User: The target is a DUF779 domain-containing protein from Curtobacterium.

Target sequence: MKSIEALRMPRPGERAIVDALADVAQGESTNALRQQAATMLVAANCGCGCGSFNVSLTEPVPAAAAEEVPTLVSSEPAIEVLPVFSPSGRLASVEVTYFLDEARGVPAPGSLMLGPSG

Starting antibody Fv: VH: EVQLVESGGGLVQPGGSLRLSCAASGFTFSSYSMNWVRQAPGKGLEWVSYISSDGSTIYYADSVKGRFTISRDNAKNSLYLQMNSLRAEDTAVYYCARSAHIPPNKQTQGSLVYWGQGTLVTVSS VL: DIVMTQSPLSLPVTPGEPASISCRSSQSPVNYYDSRRFDWYLQKPGQSPQLLIYLVSNRLSGVPDRFSGSGSGTDFTLKISRVEAEDVGVYYCMQYIDGATFGQGTRLEIK

Predicted complex (target, then binder):
């Protein structure tokens, strides 16, 4: 993922995918991730078309626990959306992986379901 | 439909050289990182080498480092493995494999989603 | 280097019965991202390997729902709820946190 020089507001699709992750989060991480989503800026995005992006959180926000936030997946196309958190529980990036098909950017949340838990 | 077809395998003496090719079709080759994986007869799988989509990042297993060179030609949709100083233990079926589409920020190694049919390399006197 | 240790190495199964294959990593992941970098592959007789389960527990499209993956930390499991004849082959786990490393393989056979 390549950095951009300036932070920007998230695009509607980027905001929507973080909101969807918060909707499936457990415990205190649901509320924490919603607050992070509301204040997040995008620090970098992928130039490869996959839709992955880096998050910058400059405001005080509650921590989320990575184990409380599952992935979102689709089987057709085969996609995984993975939230990546810093050790302090702040969302650092959203990684979008296309397994079989060519990348088509950030998937719509309505096309995704809860990933199987381990 | 994604296809990966390896070629260039054969019989070679220890100390010799061989160049493997993998022809890719059915996808935008330049958008995917690629791998070589080998399997000695009757044995398990061993990852050999990785090359990123633009060729800027390359990794090798310790067992082949310094002897093998991975490369790609995105204009020809082709992946290569130059194998020098071959040893008997390099005898294996060599597969090329396409990774999942990996975000450039991370994942130098990815799930190996599509595999070719393999090409046999035999290193014997 | 990370070593992946599979057990059992040979698994004879009566058709219709469940099967379970374990894989253990020699190294704990340092973060959540790395903890998910485990896959399962199947190599059917005479065929190239094929991806079955990615990121611990996700079935690839077209993989029957009788296959399931689970695990955390260093311990990972592939289960087949009811083995069918077409499931014969060698199953490999793979980690890709630091390079890529396959387990030794588990040969599933019909007895």
């Amino acid at each position: 993922m390549k950095s951009i020089e300036a932070l920007r507001m998230p695009r509607p699709g980027e905001r929507a995918i973080v909101d969807a992750l918060a909707d499936v989060a457990q415990g205190e991480s649901t509320n924490a991730l919603r607050q992070q989503a509301a204040t997040m800026l995008v620090a970098a995005n992928c130039g490869c078309g996959c839709g992955s992006f880096n998050v910058s959180l400059t405001e005080p926000v509650p921590a989320a626990a990575a184990e409380e936030v599952p992935t979102l997946v689709s089987s057709e196309p085969a996609i995984e959306v993975l939230p990546v958190f810093s050790p302090s529980g702040r969302l650092a990036s959203v990684e979008v992986t296309y397994f079989l098909d060519e990348a088509r950017g950030v998937p719509a949340p309505g096309s995704l379901m809860l990933g199987p838990s381990g | 439909e994604v296809q990966l077809v390896e070629s260039g395998g054969g019989l070679v003496q220890p100390g010799g050289s061989l160049r493997l090719s993998c022809a890719a079709s059915g996808f935008t080759f330049s958008s995917y990182s690629m791998n070589w994986v080998r399997q000695a007869p009757g044995k398990g799988l061993e990852w050999v080498s990785y090359i990123s989509s633009d060729g800027s990042t390359i990794y090798y297993a310790d067992s082949v480092k310094g002897r093998f060179t991975i490369s790609r030609d995105n204009a020809k949709n082709s992946l290569y493995l130059q194998m020098n100083s071959l040893r008997a233990e390099d005898t294996a079926v060599y597969y090329c494999a396409r990774s999942a589409h990996i975000p450039p920020n991370k994942q130098t190694q990815g799930s190996l989603v599509y595999w070719g049919q393999g090409t046999l390399v035999t290193v014997s006197s | 280097d990370i070593v992946m240790t599979q057990s059992p190495l040979s698994l004879p199964v009566t058709p219709g019965e469940p099967a379970s294959i374990s894989c253990r990593s020699s190294q704990s992941p340092v973060n959540y991202y790395d903890s998910r970098r485990f896959d399962w592959y199947l190599q059917k007789p005479g065929q190239s390997p094929q991806l079955l389960i990615y990121l611990v527990s996700n079935r690839l499209s077209g993989v029957p729902d009788r296959f399931s993956g689970s695990g955390s930390g260093t311990d990972f499991t592939l289960k087949i709820s009811r083995v069918e004849a077409e499931d014969v082959g060698v199953y490999y786990c793979m980690q890709y946190i630091d390079g890529a490393t396959f387990g030794q393989g588990t040969r599933l056979e019909i007895k």

All structures and binding effects here are inferred by computation, not observed.

Numbering each chain sequentially, with H: and L: marking the antibody and target residues unprefixed, what do H:Asn105Asp, H:Gln109Leu, L:Arg37Ser and L:Ala100Ser do together?

Expert: They give a predicted loss, so the start remains the baseline. H:Asn105 originally rests against Met1 and hydrogen-bonds to Asn54, while the other replaced residues make little or no contact. The variant cannot be placed reliably, leaving the cause open.

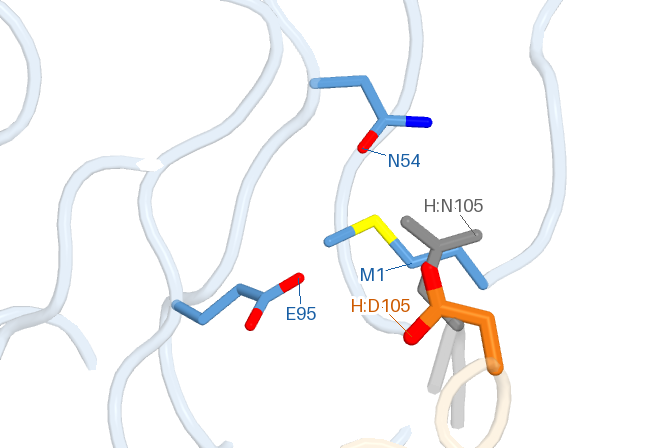
H:Asn105Asp near Met1, Asn54 and Glu95, with the old side chain gray, the new one orange and target residues blue. The close-ups each come from a single predicted structure, whose polar contacts are dashed; some don't hold up in repeat predictions, and the text doesn't count them.

User: What about H:Ala100Arg, H:Pro103Ser, H:Gln107Ser and H:Val113Tyr?

Expert: This design ranks lower. H:Ala100 and H:Val113 lie against Phe99 in the baseline, and H:Pro103 against Cys50, Ser52 and Glu95. Larger side chains might crowd Phe99, but there is no dependable structure to check.

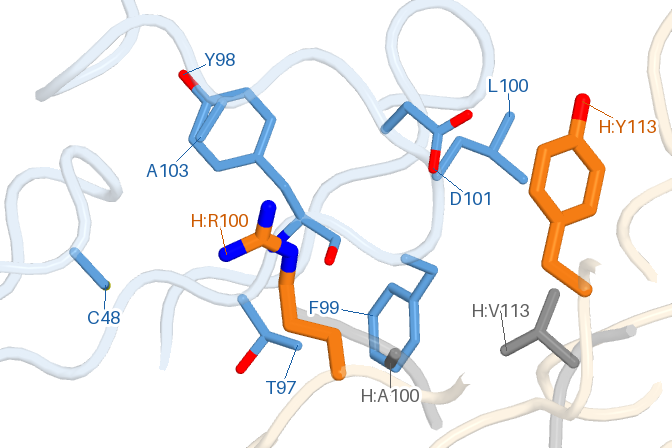
H:Ala100Arg and H:Val113Tyr near Tyr98, Phe99 and Leu100.

User: And L:Asp98Ser?

Expert: Predicted affinity is essentially unchanged, and the baseline stays. Neither residue at this CDR-L3 position steadily touches the target.

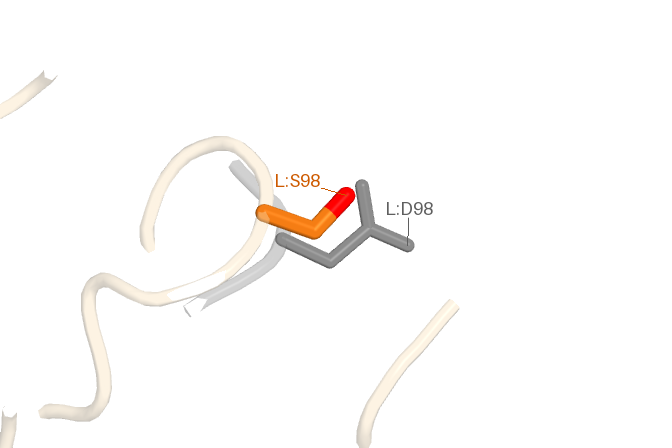
L:Asp98Ser, with the old binder overlaid on the new pose and no target residue nearby.

User: How does H:Ala100Pro fare?

Expert: It ranks higher and becomes the baseline. This CDR-H3 position keeps its contact with Phe99 and now reaches Thr97. H:Pro103 gains Val96 and Thr97, though H:Val113 leaves Leu100. Proline adds nonpolar surface and restricts the backbone, which may settle the loop against the target's strand.

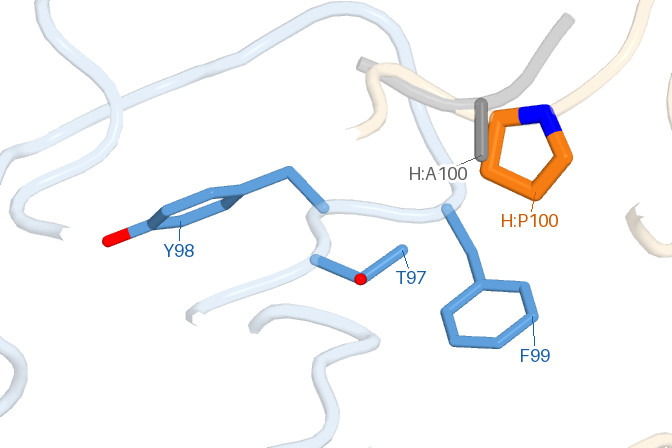
H:Ala100Pro beside Thr97, Tyr98 and Phe99.

User: What follows from H:Ile102Asp, H:Ser111Thr, L:Tyr32Lys and L:Tyr96Leu?

Expert: The ranking is about level, so none is kept. Where L:Tyr32 touches Pro70, lysine hydrogen-bonds to the backbone of Ala66 and Glu67. H:Thr111 preserves the contact with Phe99, but H:Pro103 loses Val96 and Thr97, so the changes may cancel.

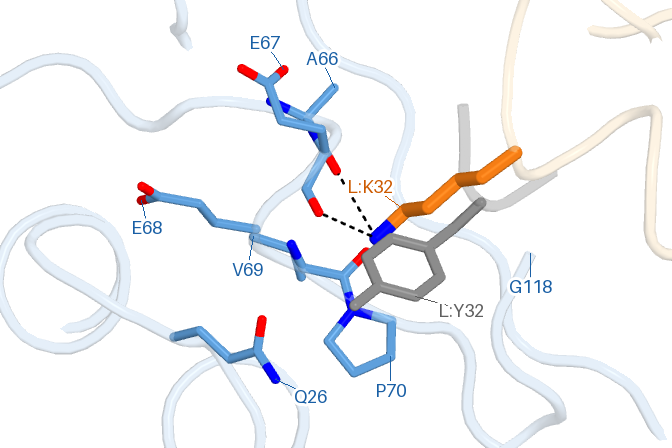
L:Tyr32Lys near Ala66, Glu67 and Pro70.

User: And L:Arg36Gln?

Expert: Predicted affinity is lower. This CDR-L1 arginine hydrogen-bonds to Thr71 and the Pro116 backbone. Shorter, neutral glutamine may not replace those interactions in the current loop, though its placement is uncertain.

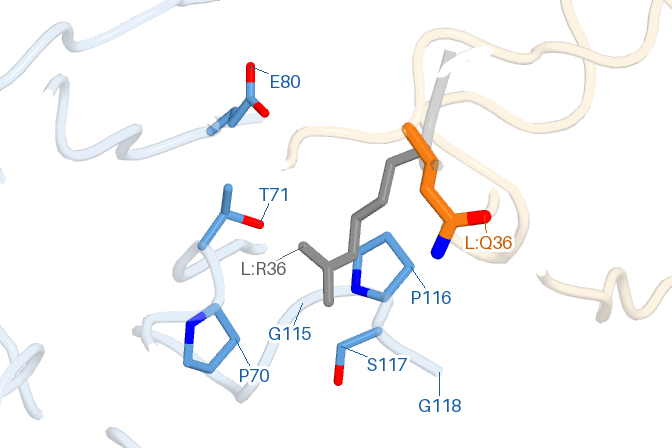
L:Arg36Gln near Thr71, Gly115 and Pro116.

User: What about H:Arg98Asn, H:Pro100Leu, L:Tyr33Ile and L:Ser57Ala?

Expert: The predicted loss is large. The design gives up the favorable proline and alters residues that meet Leu82 (L:Tyr33) and Pro116 (L:Ser57). No trustworthy complex emerges, and the individual effects cannot be separated.

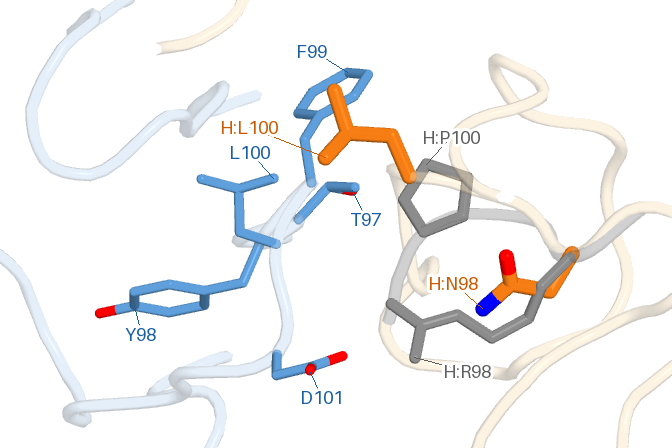
H:Pro100Leu and H:Arg98Asn overlaid on the earlier pose, near Thr97, Phe99 and Leu100.

User: How about H:Asn105His, L:Tyr32Trp, L:Arg36Leu and L:Tyr54Arg?

Expert: Together they rank lower. The framework residue L:Tyr54 hydrogen-bonds to the Ser74 backbone and lies against Ala78 and Phe99, a nonpolar patch that may suit arginine poorly. Leucine also lacks the hydrogen-bonding side chain of L:Arg36. Without a reliable pose, both explanations are tentative.

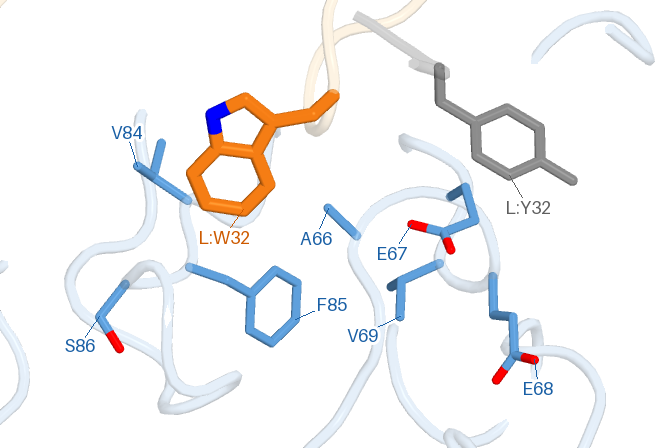
L:Tyr32Trp overlaid on the earlier pose, near Ala66, Glu67 and Val69.

User: And L:Arg59Ser?

Expert: There is no appreciable predicted change, so the baseline stands. Neither side chain at this CDR-L2 position engages the target.

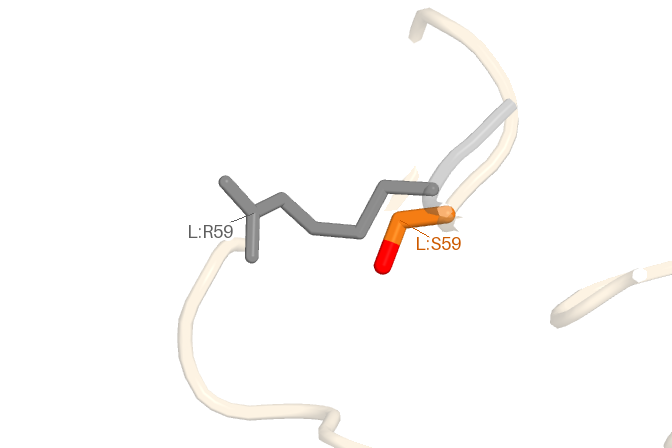
L:Arg59Ser, with no target residue close enough to show.

User: What does H:Tyr32Lys do?

Expert: It brings a predicted gain and is kept. The CDR-H1 tyrosine only grazes Asp101, whereas lysine forms a salt bridge with Glu102. Matching this acidic loop with a positive charge probably helps, even though L:Arg36 loses its bond to Thr71. H:Arg98 also gains a hydrogen bond to the Phe99 backbone.

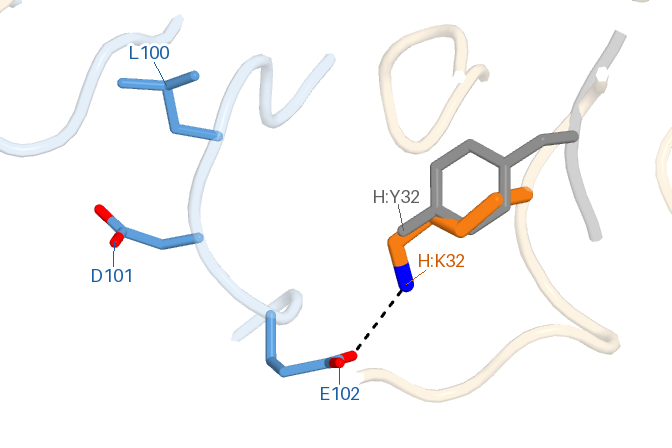
H:Tyr32Lys beside Leu100, Asp101 and Glu102.

User: How do H:Pro104Asp, H:Tyr114Thr, L:Tyr54Phe and L:Leu60Tyr fare?

Expert: The design ranks far lower. In the baseline, H:Pro104 sits against Met1, Cys46 and Cys48, a largely nonpolar surface that may disfavor a charge. H:Tyr114 and L:Leu60 both meet Leu100, and changing their sizes could spoil that fit. Phenylalanine also lacks the hydroxyl of L:Tyr54, which bonds to the Ser74 backbone. The new complex is too uncertain to tell these causes apart.

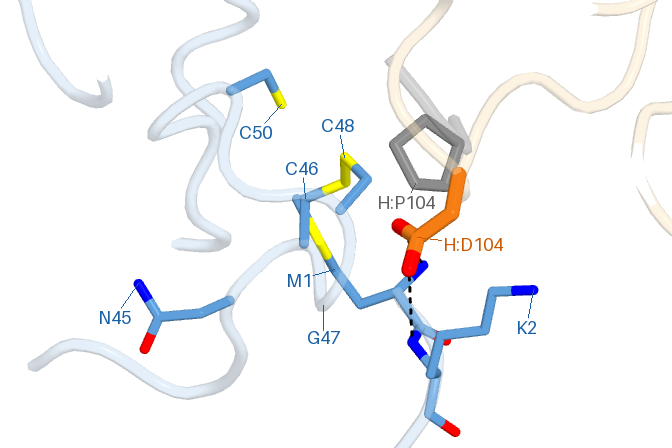
H:Pro104Asp near Met1, Cys46 and Cys48.

User: What about H:Ser53Asp, H:Asn105Asp, L:Ser35Trp and L:Asn58Leu?

Expert: Predicted affinity is higher, making this the baseline. L:Ser35 hardly reaches Gly118, but tryptophan spreads across Pro116, Ser117 and Gly118. L:Leu58 settles against Val73, which asparagine only brushes. H:Asp53 has no stable contact, and H:Asp105 loses the hydrogen bonds to Asn54 and Glu95. The added nonpolar packing plausibly outweighs that loss, but no substitution is isolated.

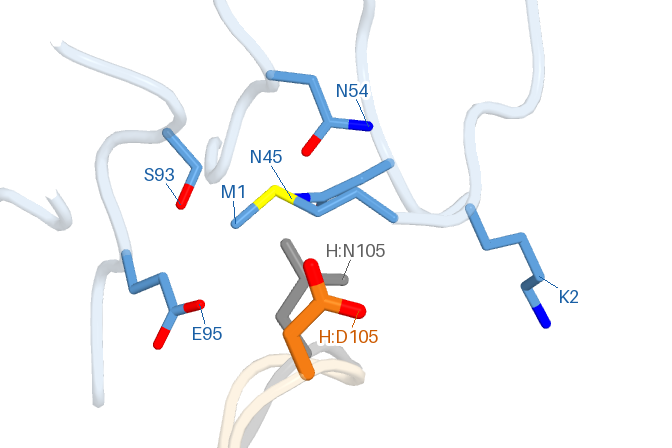
H:Asn105Asp near Met1, Lys2, Asn54 and Glu95.

User: And H:Phe27Leu?

Expert: It gives a predicted loss. Both side chains at this CDR-H1 position only skim Glu102, so their direct contacts do not explain it. H:Pro103 leaves Glu95, which hints that the aromatic ring may help support the loops.

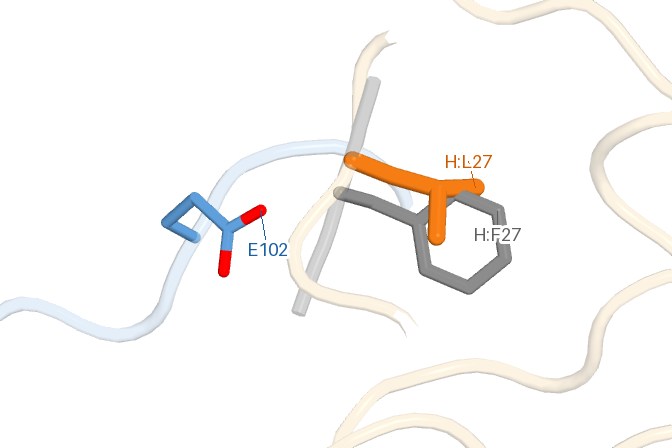
H:Phe27Leu near Glu102.

User: What follows from H:Ile102Val, H:Pro103Asn, L:Val30Pro and L:Arg36Gln?

Expert: This design ranks higher, and all four substitutions enter the baseline. H:Asn103 rests on Met1, whereas proline lies against Ser52, Glu95 and Val96. L:Gln36 gives up the salt bridge that arginine now makes with Glu80, but hydrogen-bonds to the Pro116 backbone. H:Val102 grazes Thr97 as isoleucine does, and L:Pro30, like valine, makes no lasting contact. These contacts offer no clear reason for the gain. Since L:Arg36Gln alone ranks lower on an earlier baseline, either its effect depends on its neighbors or the other substitutions outweigh it.

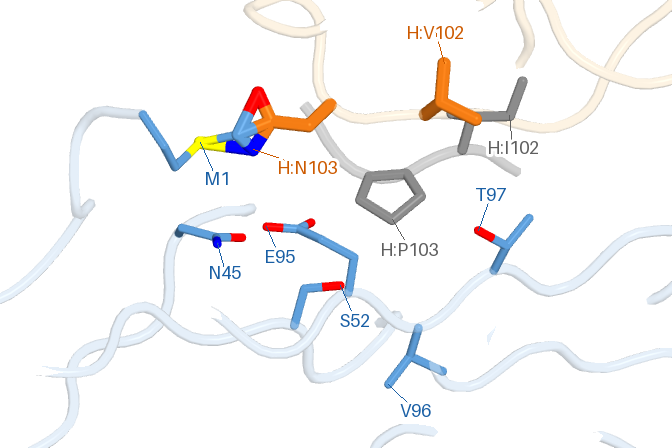
H:Pro103Asn and H:Ile102Val near Met1, Ser52, Glu95 and Thr97.

User: How about H:Asp105Leu, L:Tyr32Lys, L:Arg37Phe and L:Leu55Phe?

Expert: Predicted affinity is much lower. Every replaced residue touches the target: H:Asp105 hydrogen-bonds to the Met1 backbone, L:Tyr32 covers Ala66 and Glu67, L:Arg37 forms a salt bridge with Glu80, and L:Leu55 lies against Glu80 and Phe99. Phenylalanine cannot keep that salt bridge, but with no reliable pose its share of the loss is unknown.

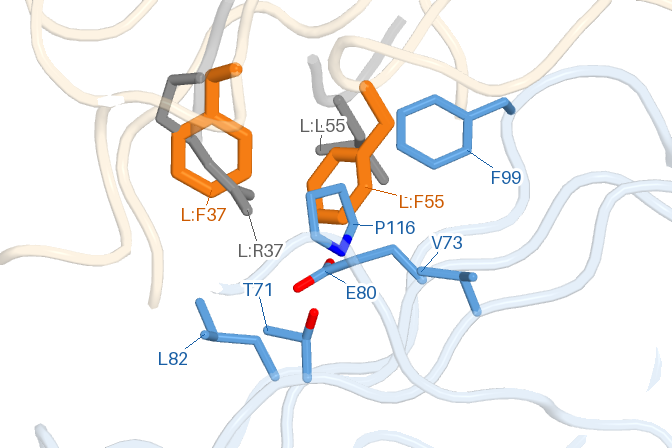
L:Leu55Phe and L:Arg37Phe near Glu80, Leu82 and Phe99.

User: And L:Leu55Phe alone?

Expert: By itself it causes a large predicted loss. The ring still meets Glu80 but reaches Thr71, Val73 and Pro116 in place of Phe99. It is probably too bulky for the space leucine fills, and a new hydrogen bond from H:Asn103 to Asn45 does not compensate. This substitution could explain much of the previous design's loss, and it shows that touching more residues need not mean a better fit.

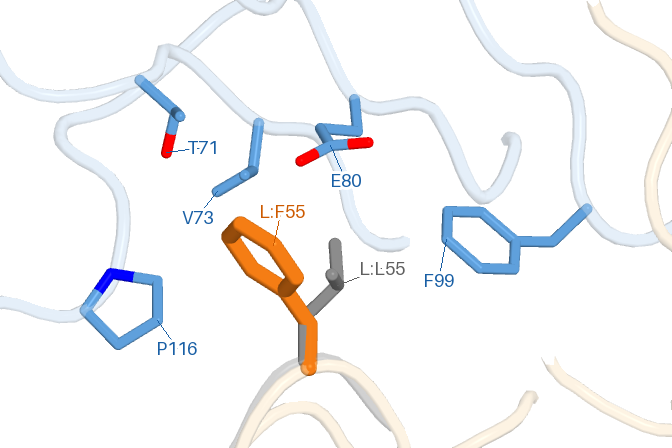
L:Leu55Phe among Thr71, Val73, Glu80, Phe99 and Pro116.

User: What do H:His101Lys, H:Asp105Asn, L:Trp35Ser and L:Gln36Arg do?

Expert: They rank far lower and are not kept. H:Lys101 stays against Cys46 and Cys48, and L:Arg36 bonds to the backbone of Ser117 as well as Pro116. However, L:Ser35 loses the tryptophan's packing over those two residues, H:Asn105 lets go of Met1, and L:Tyr32 leaves Ala66 and Glu67. These losses probably dominate, though their separate weights are unknown.

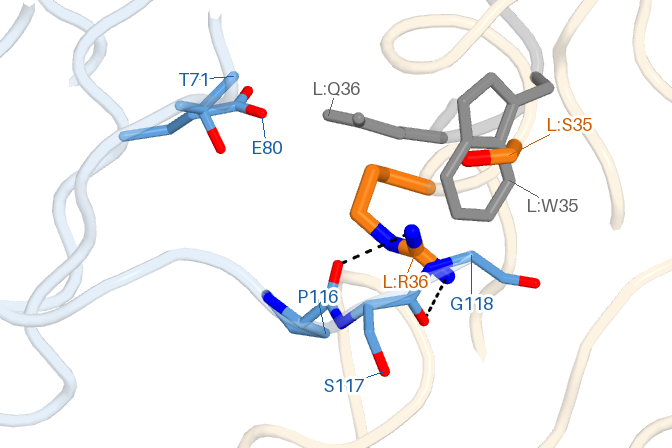
L:Gln36Arg and L:Trp35Ser near Pro116, Ser117 and Gly118.

User: Which design is best overall, and what does this target want from a binder?

Expert: The best design ranks far higher than the start, with a confidently predicted interface. It carries H:Tyr32Lys, H:Ser53Asp, H:Ala100Pro, H:Ile102Val, H:Pro103Asn, H:Asn105Asp, L:Val30Pro, L:Ser35Trp, L:Arg36Gln and L:Asn58Leu.

Final antibody Fv: VH: EVQLVESGGGLVQPGGSLRLSCAASGFTFSSKSMNWVRQAPGKGLEWVSYISDDGSTIYYADSVKGRFTISRDNAKNSLYLQMNSLRAEDTAVYYCARSPHVNPDKQTQGSLVYWGQGTLVTVSS VL: DIVMTQSPLSLPVTPGEPASISCRSSQSPPNYYDWQRFDWYLQKPGQSPQLLIYLVSLRLSGVPDRFSGSGSGTDFTLKISRVEAEDVGVYYCMQYIDGATFGQGTRLEIK

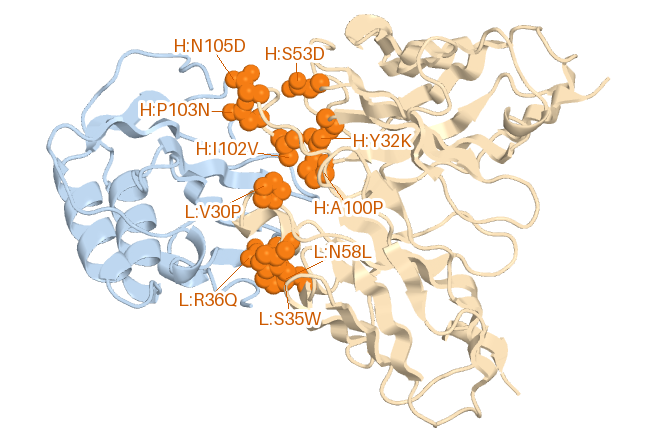
The final complex, with the target pale blue, the binder pale orange and side chains that differ from the start as orange spheres.

The predictions favor a close, mostly nonpolar fit around Phe99 and Leu100, supplied by H:Pro100, H:Val113, H:Tyr114, L:Tyr54, L:Leu55 and L:Leu60. Around that center, they favor positive charges facing acidic residues, with H:Lys32 at Glu102 and L:Arg37 at Glu80. Single substitutions support H:Pro100, H:Lys32, L:Leu55 and the aromatic H:Phe27. Support for L:Arg37, the broad ring of L:Trp35 over Pro116 and the nonpolar L:Leu58 on Val73 comes only from combined changes.

The predictions disfavor enlarging L:Leu55 to phenylalanine or shrinking H:Phe27 to leucine. Less certainly, they argue against adding bulk or charge beside Phe99, or a charge at H:Pro104. Changing residues that do not touch the target, such as L:Arg59 or L:Asp98, offers little predicted benefit on its own.